# Fitting a nanobody to an Acidobacteriota cupin, side chain by side chain

The target is a cupin domain-containing protein from Acidobacteriota: MNLYNWTEIPEEQLNPMISRQMIHTETMTVARLRLRKGALVPLHNHINEQISMVERGKLRFVIAGEERIVTGGQIVAIPANAPHLVEALEESLATDLFSPIREDWIRGDDAYLRAPVNLP

The starting binder is a 120-residue nanobody (VHH): QVQLVETGGGLVQAGGSLRLSCAASGNISSLKIMGWFRQAPGKQRELVAAILSGGRTIYADSVKGRFTISRDNTKGSVYLQMNSLKPEDTAVYYCAANEQIVHPKNMKYWGRGTQVTVSS

Predicted complex (target, then binder):
């Protein structure tokens, strides 16, 4: 059985403002992100198509140069390889879906998520 | 509940090949990911290659094209064919496995490791 419980999934503090929990299947990654007000996921891209489902809060998405404010109950799709950034305008909770799986995260190649707070 | 035993390590000249084997015993039908990690003296343990129960493979960039991971689901064995070996591949190689596809830091089952030494 492939039943998952978020309460049993390790929550990783990526920087002081952002934490992540993640689950991988054969073809998809599901991540739960908690963002403090002012958190920034800097401009980046990846091969994975992404859906961000905002459960609570207010996130500013900039995707391929287009800005949208996304609040609780709304869902945004990010095409594969599209440059994007996300800023938390309020404390927020989002569930992100990726296809294919985030192999970079499985390899531990996620420094871009940690860098904004601790870069010299 | 799952035991992993590595074999096949040794000394090899640069440019040579070596095949590592990992025998799994216990409740092997529950494993969703198996893989190989390595640790050189003074360095952090890093993912080398992983294989998911559905057959998807994941490789570190440093070994892509030179190493091949494969799995015998019937026996629960996993193999690492290492070709075109370089001195920088020298490390202790560990077999690891988990019941869920997880970040490398959260692997539950580990072997004791096998030494691979590549002479120049």
């Amino acid at each position: 059985m492939n039943l998952y419980n978020w309460t049993e999934i390790p929550e990783e503090q990526l920087n002081p403002m952002i934490s992540r929990q993640m689950i991988h299947t054969e073809t998809m990654t599901v991540a739960r992100l908690r963002l403090r007000k002012g958190a920034l996921v800097p401009l980046h891209n990846h091969i994975n198509e992404q859906i961000s489902m905002v459960e609570r809060g207010k996130l500013r998405f900039v995707i391929a140069g287009e800005e949208r404010i996304v609040t609780g109950g709304q869902i945004v799709a990010i095409p594969a390889n599209a440059p994007h950034l996300v800023e938390a305008l309020e404390e927020s909770l989002a569930t992100d879906l990726f296809s294919p799986i985030r192999e970079d995260w499985i390899r531990g190649d996620d420094a871009y998520l940690r860098a904004p707070v601790n870069l010299p | 509940q799952v035991q992993l035993v590595e074999t096949g390590g040794g000394l090899v000249q640069a440019g040579g090949s070596l095949r590592l084997s990992c025998a799994a015993s216990g409740n092997i039908s529950s494993l969703k990911i198996m893989g190989w990690f390595r640790q050189a003296p003074g360095k952090q343990r890093e993912l080398v290659a992983a294989i998911l129960s559905g057959g998807r493979t994941i490789y570190a960039d440093s070994v892509k094209g030179r190493f091949t991971i494969s799995r015998d689901n019937t026996k629960g064995s996993v193999y690492l064919q290492m070709n075109s070996l370089k001195p920088e591949d020298t490390a202790v190689y560990y077999c690891a496995a988990n019941e869920q596809i997880v970040h490398p830091k959260n692997m539950k089952y580990w072997g004791r490791g096998t030494q691979v030494t590549v002479s120049s």

On the target, the site combines helical residues such as Glu103, Ile106 and Arg107, strand residues such as Met22 and His24, and loop residues such as Tyr4, Thr25 and Glu26. The nanobody's CDR2 lies against Glu26, Glu103 and their neighbors, while CDR3 reaches Tyr4, Met22, His24, Thr25 and Ile106. Numbering runs sequentially along each chain, with no antibody scheme applied.

None of these nanobodies has been made or assayed, so every structure and outcome here is a prediction. Each variant is built on and compared with the working design, the best one so far. Substitutions always refer to the binder.

## Gly54Lys/Arg56Glu/Tyr59Phe/Ile101Phe

In CDR2, Gly54 makes a backbone hydrogen bond to target Glu26, and Tyr59 grazes target Arg107. Arg56 bonds to the target's Glu26 backbone, rests on its Ile101 and forms a salt bridge with its Glu103. The binder's own Ile101, in CDR3, sits against target His24 and Thr25.

The variant scores far below the starting design and has no reliable docked position. Putting an acid beside Glu103 is a plausible cause, but any of the substitutions could contribute.

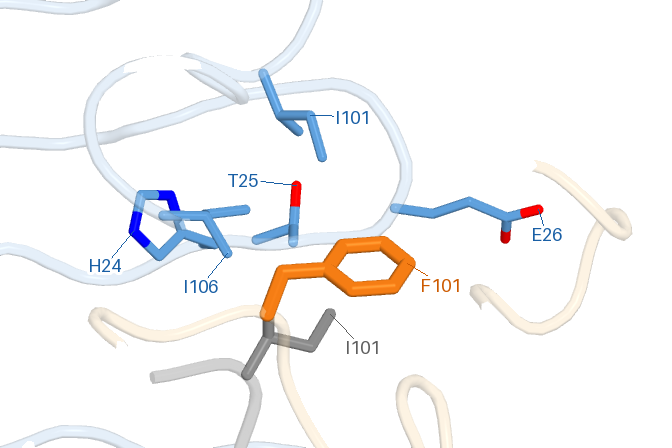
Ile101Phe near target His24, Thr25 and Glu26, with the old side chain gray, the new one orange and target residues blue. Throughout, dashed lines are the polar contacts of just the one model drawn; the text follows the consensus of the predictions, so the two can differ.

## His103Met

His103, in CDR3, lies against target Met22. With methionine here, the variant scores level with the working design and is not kept. The new residue also meets Met22, and binder Lys105 gains a salt bridge to target Glu12. One Met22 partner seems about as good as the other in this setting.

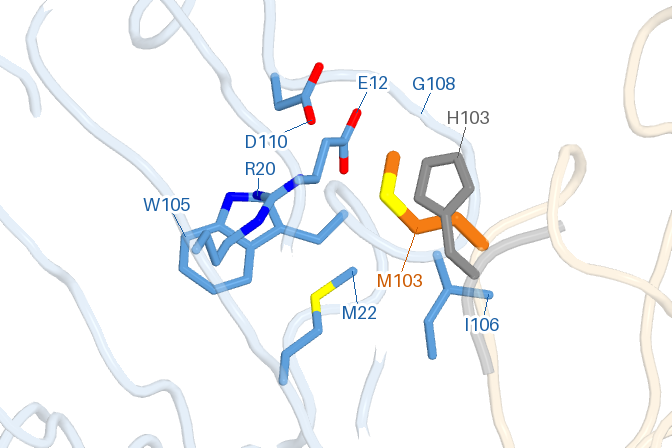
His103Met with target Glu12, Met22 and Ile106.

## Thr57Glu/Tyr59Trp/Gln100Glu/Pro104Val

Thr57 and Tyr59 in CDR2 only brush target Glu103 and Arg107, respectively. In CDR3, Gln100 leans on target Tyr4 and Pro104 on target Ile106.

This combination scores above the starting design and becomes the working design. Glu57 and Trp59 remain peripheral, but Glu100 hydrogen-bonds to Tyr4. Val104 nestles against Ile106 and Arg107 and makes a backbone-to-backbone hydrogen bond with Ile106. Elsewhere, binder Lys32 gains a bond to target Asn2, and binder Lys64 no longer sits near the like-charged Arg107.

Valine has the backbone NH that proline lacks, which may allow that new backbone bond. The gain, however, belongs to the set as a whole.

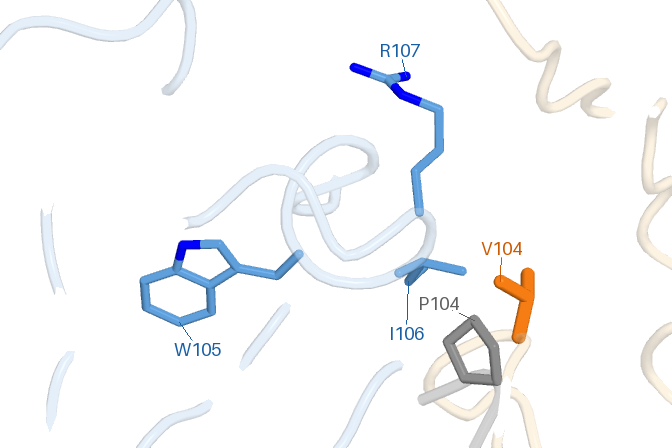
Pro104Val beside target Trp105, Ile106 and Arg107.

## Arg56Lys/Trp59Tyr

Arg56 rests on target Ile101 and pairs with target Glu103, while Trp59 skims target Arg107. The variant scores below the working design.

Lys56 keeps both the packing and the salt bridge, and Tyr59 is as marginal as tryptophan was, so the contacts offer little explanation. Arginine's broad guanidinium group may suit this spot better, or the tryptophan may matter indirectly.

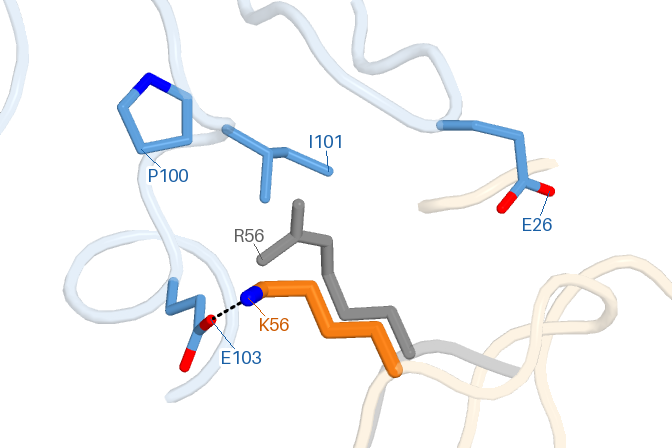
Arg56Lys among target Glu26, Pro100, Ile101 and Glu103.

## Lys105Arg

Lys105, in CDR3, has no lasting contact with the target at this stage. Arginine scores on a par with it, and lysine stays. The new side chain finds no steady partner either, though binder Leu52 loses its packing against target Glu26. A swap that preserves charge at a loosely engaged position probably changes little.

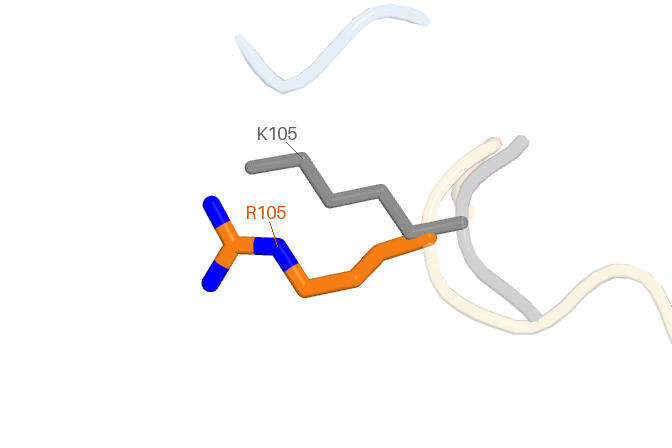
Lys105Arg, with no target residue close enough to be drawn.

## Ile101Gln

Binder Ile101 now fits against target His24, Thr25 and Ile106. Glutamine in its place scores far below the working design, and the complex no longer settles into a dependable arrangement. Because this is a lone substitution, it points directly at position 101. A flexible, polar amide is probably a poor stand-in for a compact hydrocarbon.

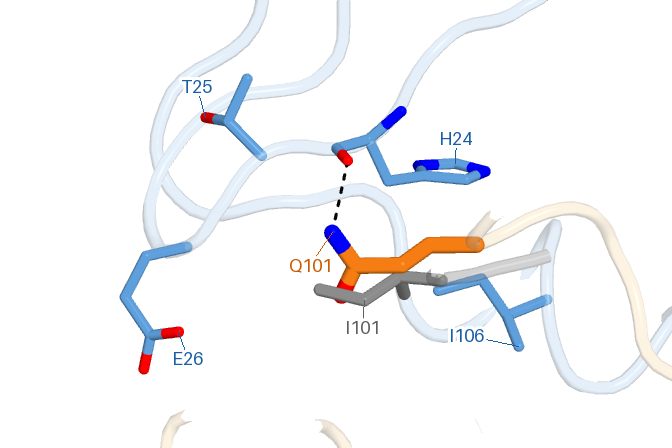
Ile101Gln near target His24, Thr25, Glu26 and Ile106.

## Ile101His

Histidine brings an aromatic ring to the same spot against target His24, Thr25 and Ile106. The result falls far below the working design, with the docking uncertain. A flat, polar ring likely matches neither the shape nor the oily surface of isoleucine.

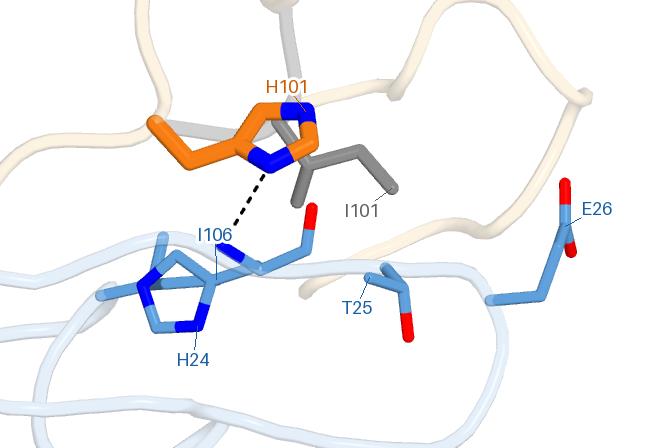
Ile101His with target His24, Thr25, Glu26 and Ile106.

## Arg56Leu/Glu100Ile/Ile101Pro/His103Phe

These substitutions replace Arg56's salt bridge to target Glu103, Glu100's hydrogen bond to target Tyr4, Ile101's packing around target His24, and His103, which now lies against target Gly108.

The variant scores far below the working design and cannot be placed with confidence. Leucine and isoleucine cannot supply the polar interactions they displace, and proline constrains the CDR3 backbone. Their separate effects are unknown.

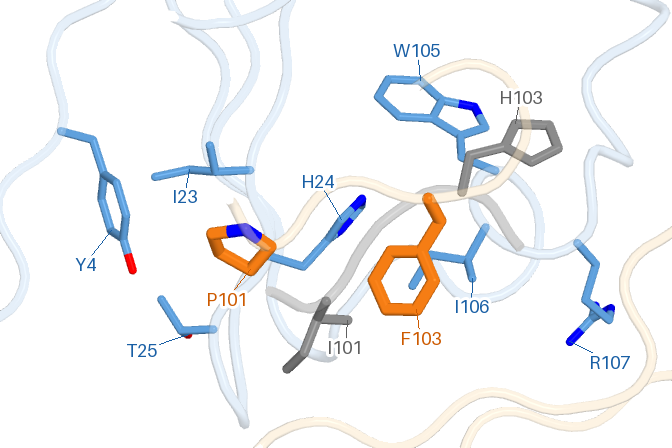
Ile101Pro and His103Phe near target Tyr4, His24, Thr25 and Ile106.

## Glu57Tyr/Ile101Asn

Glu57 sits at the fringe of target Glu103, whereas binder Ile101 presses on target His24, Thr25 and Ile106. Changing both puts the variant far below the working design, without a trustworthy binding mode. Asparagine is the likelier culprit, given how its fellow amide glutamine fares, although Tyr57 is not tested alone.

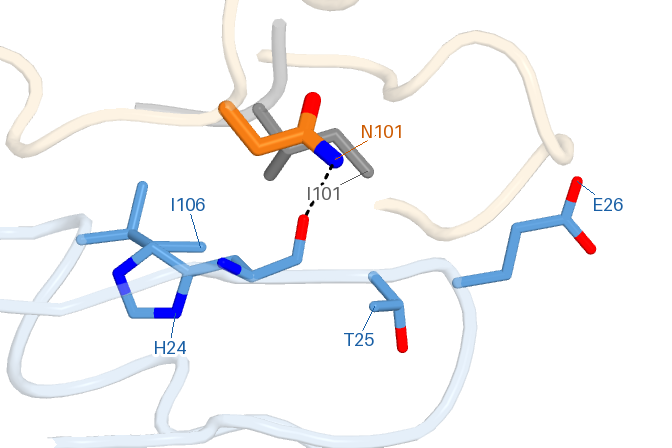
Ile101Asn beside target His24, Thr25, Glu26 and Ile106.

## Leu52Asn/Ile58Leu/Val102Ile/His103Val

In CDR2, Leu52 leans on target Glu26, and Ile58 lies across target Glu103, Ile106 and Arg107. In CDR3, Val102 lightly meets target His24 and Ile106, and His103 rests on target Gly108.

The set scores far below the working design, and its position on the target is unresolved. Ile58Leu and Val102Ile look mild, but moving a branch or adding a carbon can spoil a close fit. The polar Asn52 or the short Val103 could equally be responsible.

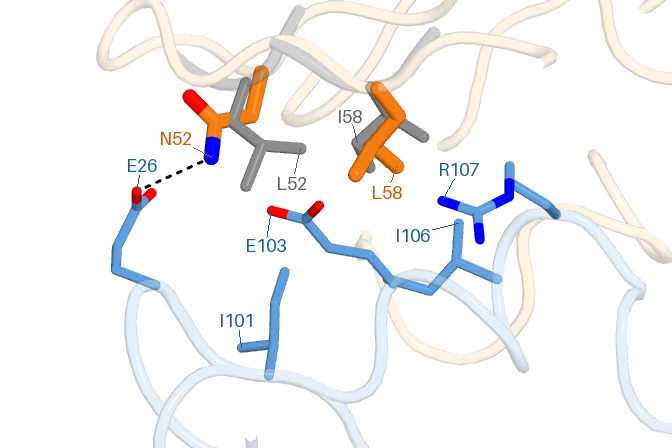
Ile58Leu and Leu52Asn with target Glu26, Glu103, Ile106 and Arg107.

## His103Met with Glu100 and Val104 in place

This substitution returns in a changed CDR3, where His103 contacts target Gly108 instead of Met22. It scores above the working design and is carried forward.

Met103 reaches target Met22, pairing two flexible, nonpolar side chains. That suggests why the same change was neutral earlier: histidine already touched Met22 then, whereas here methionine restores a missing contact.

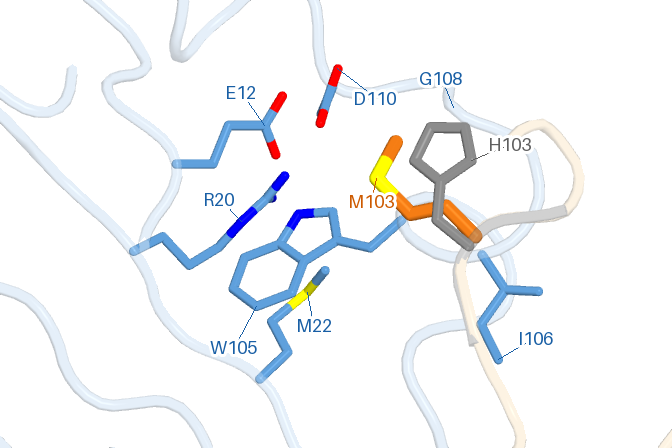
His103Met among target Met22, Trp105, Ile106 and Gly108.

## Lys105Glu

Lys105 now lies near target Arg114, a like charge, and this substitution reverses its sign. The variant scores below the working design.

Glu105 makes only glancing contact with target Arg107. Target Glu12, which paired with Lys105 in an earlier variant, might disfavor an acid here. That would also fit arginine being tolerated, but the contacts do not settle it.

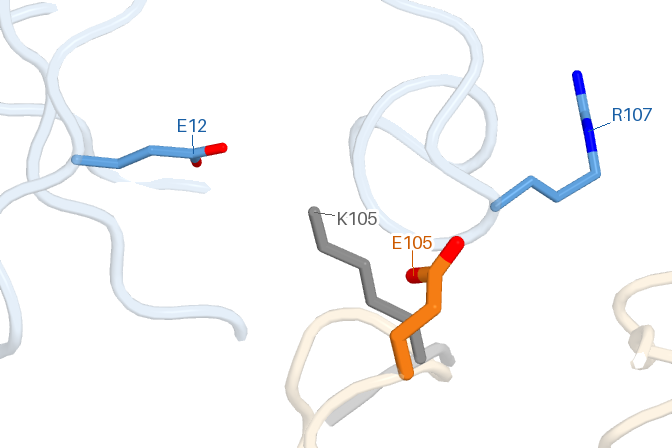
Lys105Glu with target Glu12 and Arg107.

## Ile33Met/Ser53Tyr

Ile33, in CDR1, has no consistent target contact, while Ser53, in CDR2, hydrogen-bonds to target Glu26. The pair scores above the working design, and both substitutions are kept.

Met33 just reaches target Ile106, and Tyr53 only brushes Glu26. Binder Leu52 also loses its packing on Glu26, and binder Ile101 its packing on Ile106. These contacts do not explain the gain, though they suggest that the serine's hydrogen bond is dispensable.

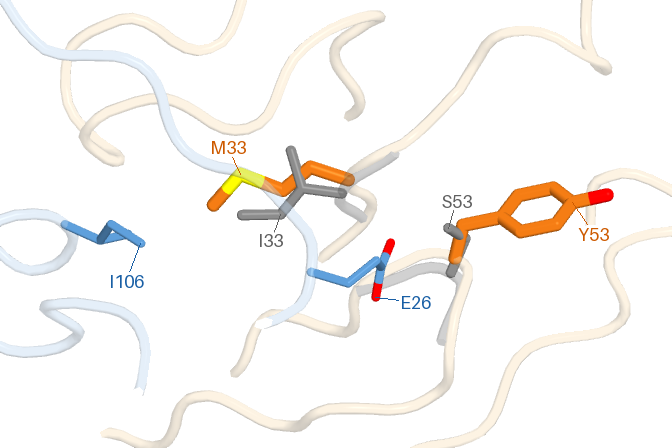
Ser53Tyr and Ile33Met near target Glu26 and Ile106.

## Lys32Tyr

Lys32, in CDR1, hydrogen-bonds to target Asn2 and Tyr4. With tyrosine there, the variant scores far below the working design.

Tyr32 keeps only a faint contact with Asn2, and binder Glu100 loses both its hydrogen bond and its packing with Tyr4. Lysine's slender chain and charged tip seem to organize a small polar network, which a rigid ring cannot maintain.

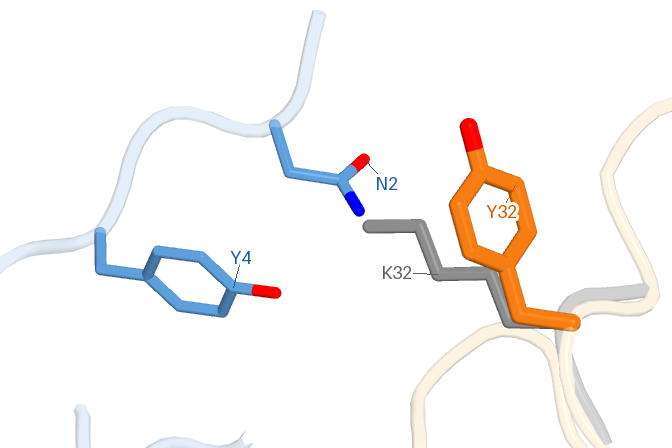
Lys32Tyr beside target Asn2 and Tyr4.

## Ile101Glu

This substitution introduces a negative charge where binder Ile101 meets target His24 and Thr25. It scores far below the working design, and no convincing complex emerges. Burying a carboxylate means stripping away its water, and the nearby target Glu26 may add repulsion. As with glutamine and histidine, polarity seems unwelcome here.

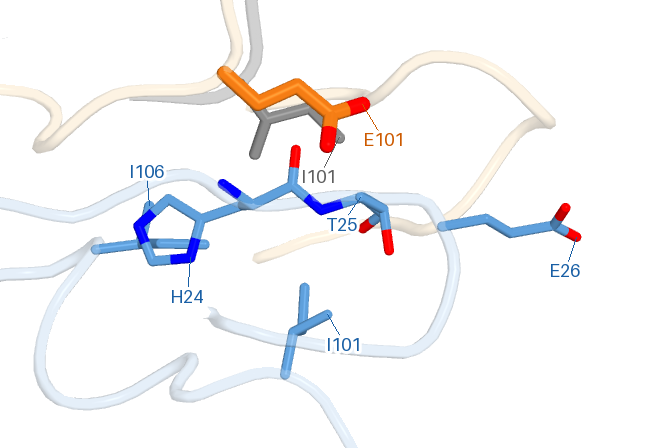
Ile101Glu near target His24, Thr25 and Glu26.

## Lys32Arg/Arg56Lys/Trp59His/Ile101Val

Lys32 bonds to target Asn2 and Tyr4. Arg56 engages the target's Glu26 backbone, Ile101 and Glu103, while Trp59 grazes target Arg107. Binder Ile101 sits on target His24 and Thr25.

Although mostly conservative, these changes together score far below the working design. Arg32 bonds to Asn2 but not Tyr4. Lys56 holds on to Glu103 but loses the target's Glu26 and Ile101, and His59 stays peripheral. Val101 touches His24 and Ile106 but misses Thr25. Several small losses may be adding up.

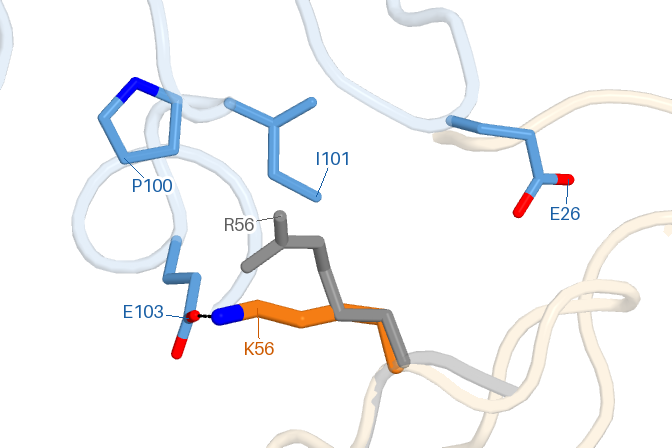
Arg56Lys with target Glu26, Pro100, Ile101 and Glu103.

## Leu52Glu/Gly54Leu/Ile58Val/Glu100Gly

Leu52 now only skims the target's Glu26 and Ile101, and Gly54 bonds to Glu26 through its backbone. Ile58 spans target Glu103, Ile106 and Arg107, while Glu100 bonds to and lies against target Tyr4.

The variant lands far below the working design, with no well-defined docking. Each change is a possible cause: Glu52 brings an acid toward Glu26, Leu54 adds bulk where there was no side chain, Val58 shrinks a packing residue, and Gly100 removes Tyr4's partner.

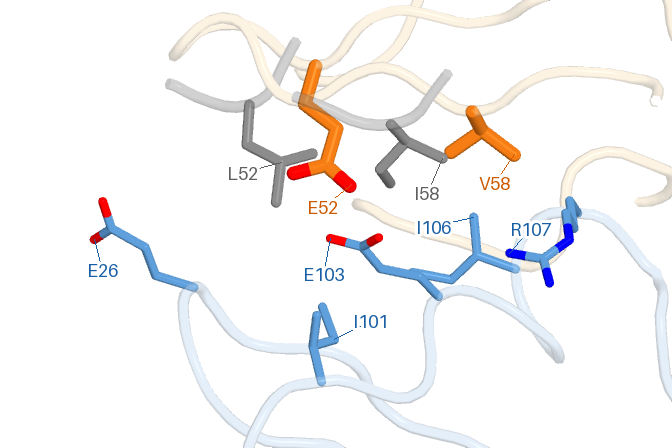
Ile58Val and Leu52Glu among target Glu26, Ile101, Glu103, Ile106 and Arg107.

## Lys32Arg/Tyr53Phe/Glu100Met/Ile101Val

Lys32 hydrogen-bonds to target Asn2 and Tyr4, and Glu100 also bonds to Tyr4. Tyr53 brushes target Glu26, and binder Ile101 rests on target His24 and Thr25. This variant scores below the working design.

Arg32 now forms a salt bridge with Glu26, which Phe53 still only grazes. Met100 lies against target Tyr4 and Ile9, and Val101 again trades Thr25 for Ile106. The new contacts apparently do not make up for the lost hydrogen bonds and Thr25 packing, though no substitution is isolated.

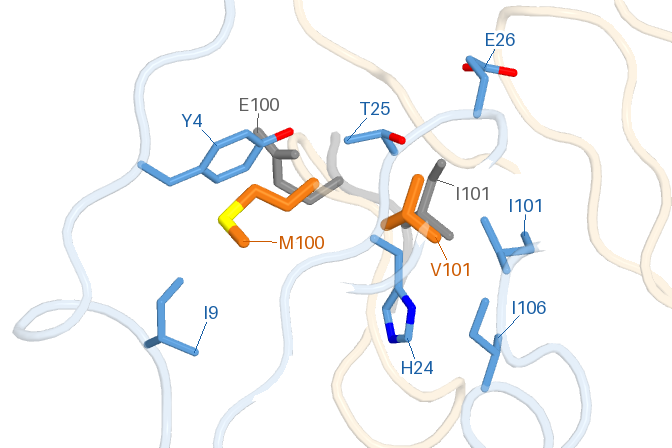
Ile101Val and Glu100Met with target Tyr4, Ile9, His24, Thr25 and Ile106.

## Lys32Arg/Leu52Lys/Tyr53Trp/Met103Thr

Lys32 links to target Asn2 and Tyr4, Leu52 and Tyr53 lie at the edge of target Glu26, and Met103 meets target Met22.

The variant scores far below the working design, and its placement is unreliable. Threonine may be too short to reach Met22, and arginine has failed to reproduce Lys32's bonds in other variants. The added charge and bulk in CDR2 could also contribute.

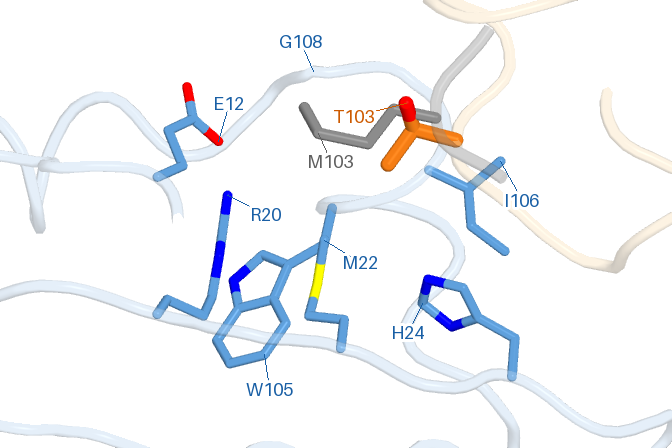
Met103Thr, laid onto the earlier design's pose, near target Arg20, Met22 and His24.

## The resulting design

The best design carries Ile33Met/Ser53Tyr/Thr57Glu/Tyr59Trp/Gln100Glu/His103Met/Pro104Val. It scores far above the starting nanobody, although its predicted interface is only moderately confident.

Its sequence is: QVQLVETGGGLVQAGGSLRLSCAASGNISSLKMMGWFRQAPGKQRELVAAILYGGREIWADSVKGRFTISRDNTKGSVYLQMNSLKPEDTAVYYCAANEEIVMVKNMKYWGRGTQVTVSS

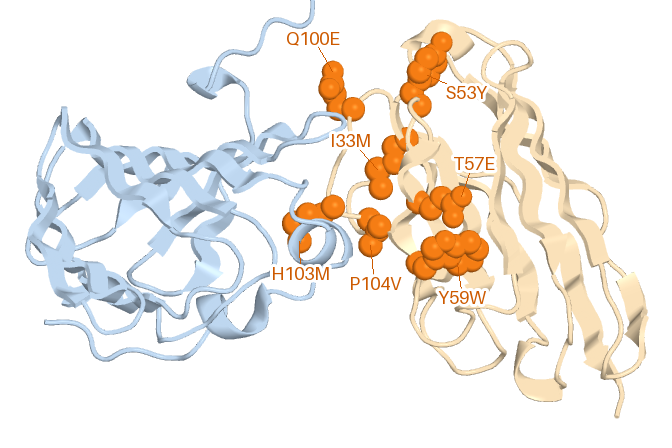
The whole final complex, with the target pale blue, the binder pale orange and side chains that differ from the start shown as orange spheres.

## What this target wants from a binder

The predictions favor a nonpolar stretch of CDR3: Ile101 against target His24 and Thr25, Met103 against target Met22, and Val104 against target Ile106 and Arg107, with a backbone bond to Ile106. Position 101 has the clearest requirement. Glutamine, histidine and glutamate each score far below isoleucine on their own, and valine retains a docked complex only within lower-scoring combinations.

Beside that stretch, the models favor polar partners for target Asn2 and Tyr4, supplied by Lys32 and Glu100. They also prefer a positive residue to glutamate at 105, where lysine pairs with target Glu12 despite the nearby Arg114.

In CDR2, the favored arrangement has Gly54 and Arg56 bonding to target Glu26, with Arg56 also bridging to target Glu103. Ile58 covers target Glu103, Ile106 and Arg107, joined at Arg107 by framework Leu47. The evidence here is less direct, since these CDR2 residues change only in combinations and Leu47 never does.

The predictions argue most clearly against a polar or charged residue at 101, tyrosine at 32 and glutamate at 105. They also favor caution with seemingly conservative swaps at 32, 56, 58 and 101, as every combination containing one scores below the working design.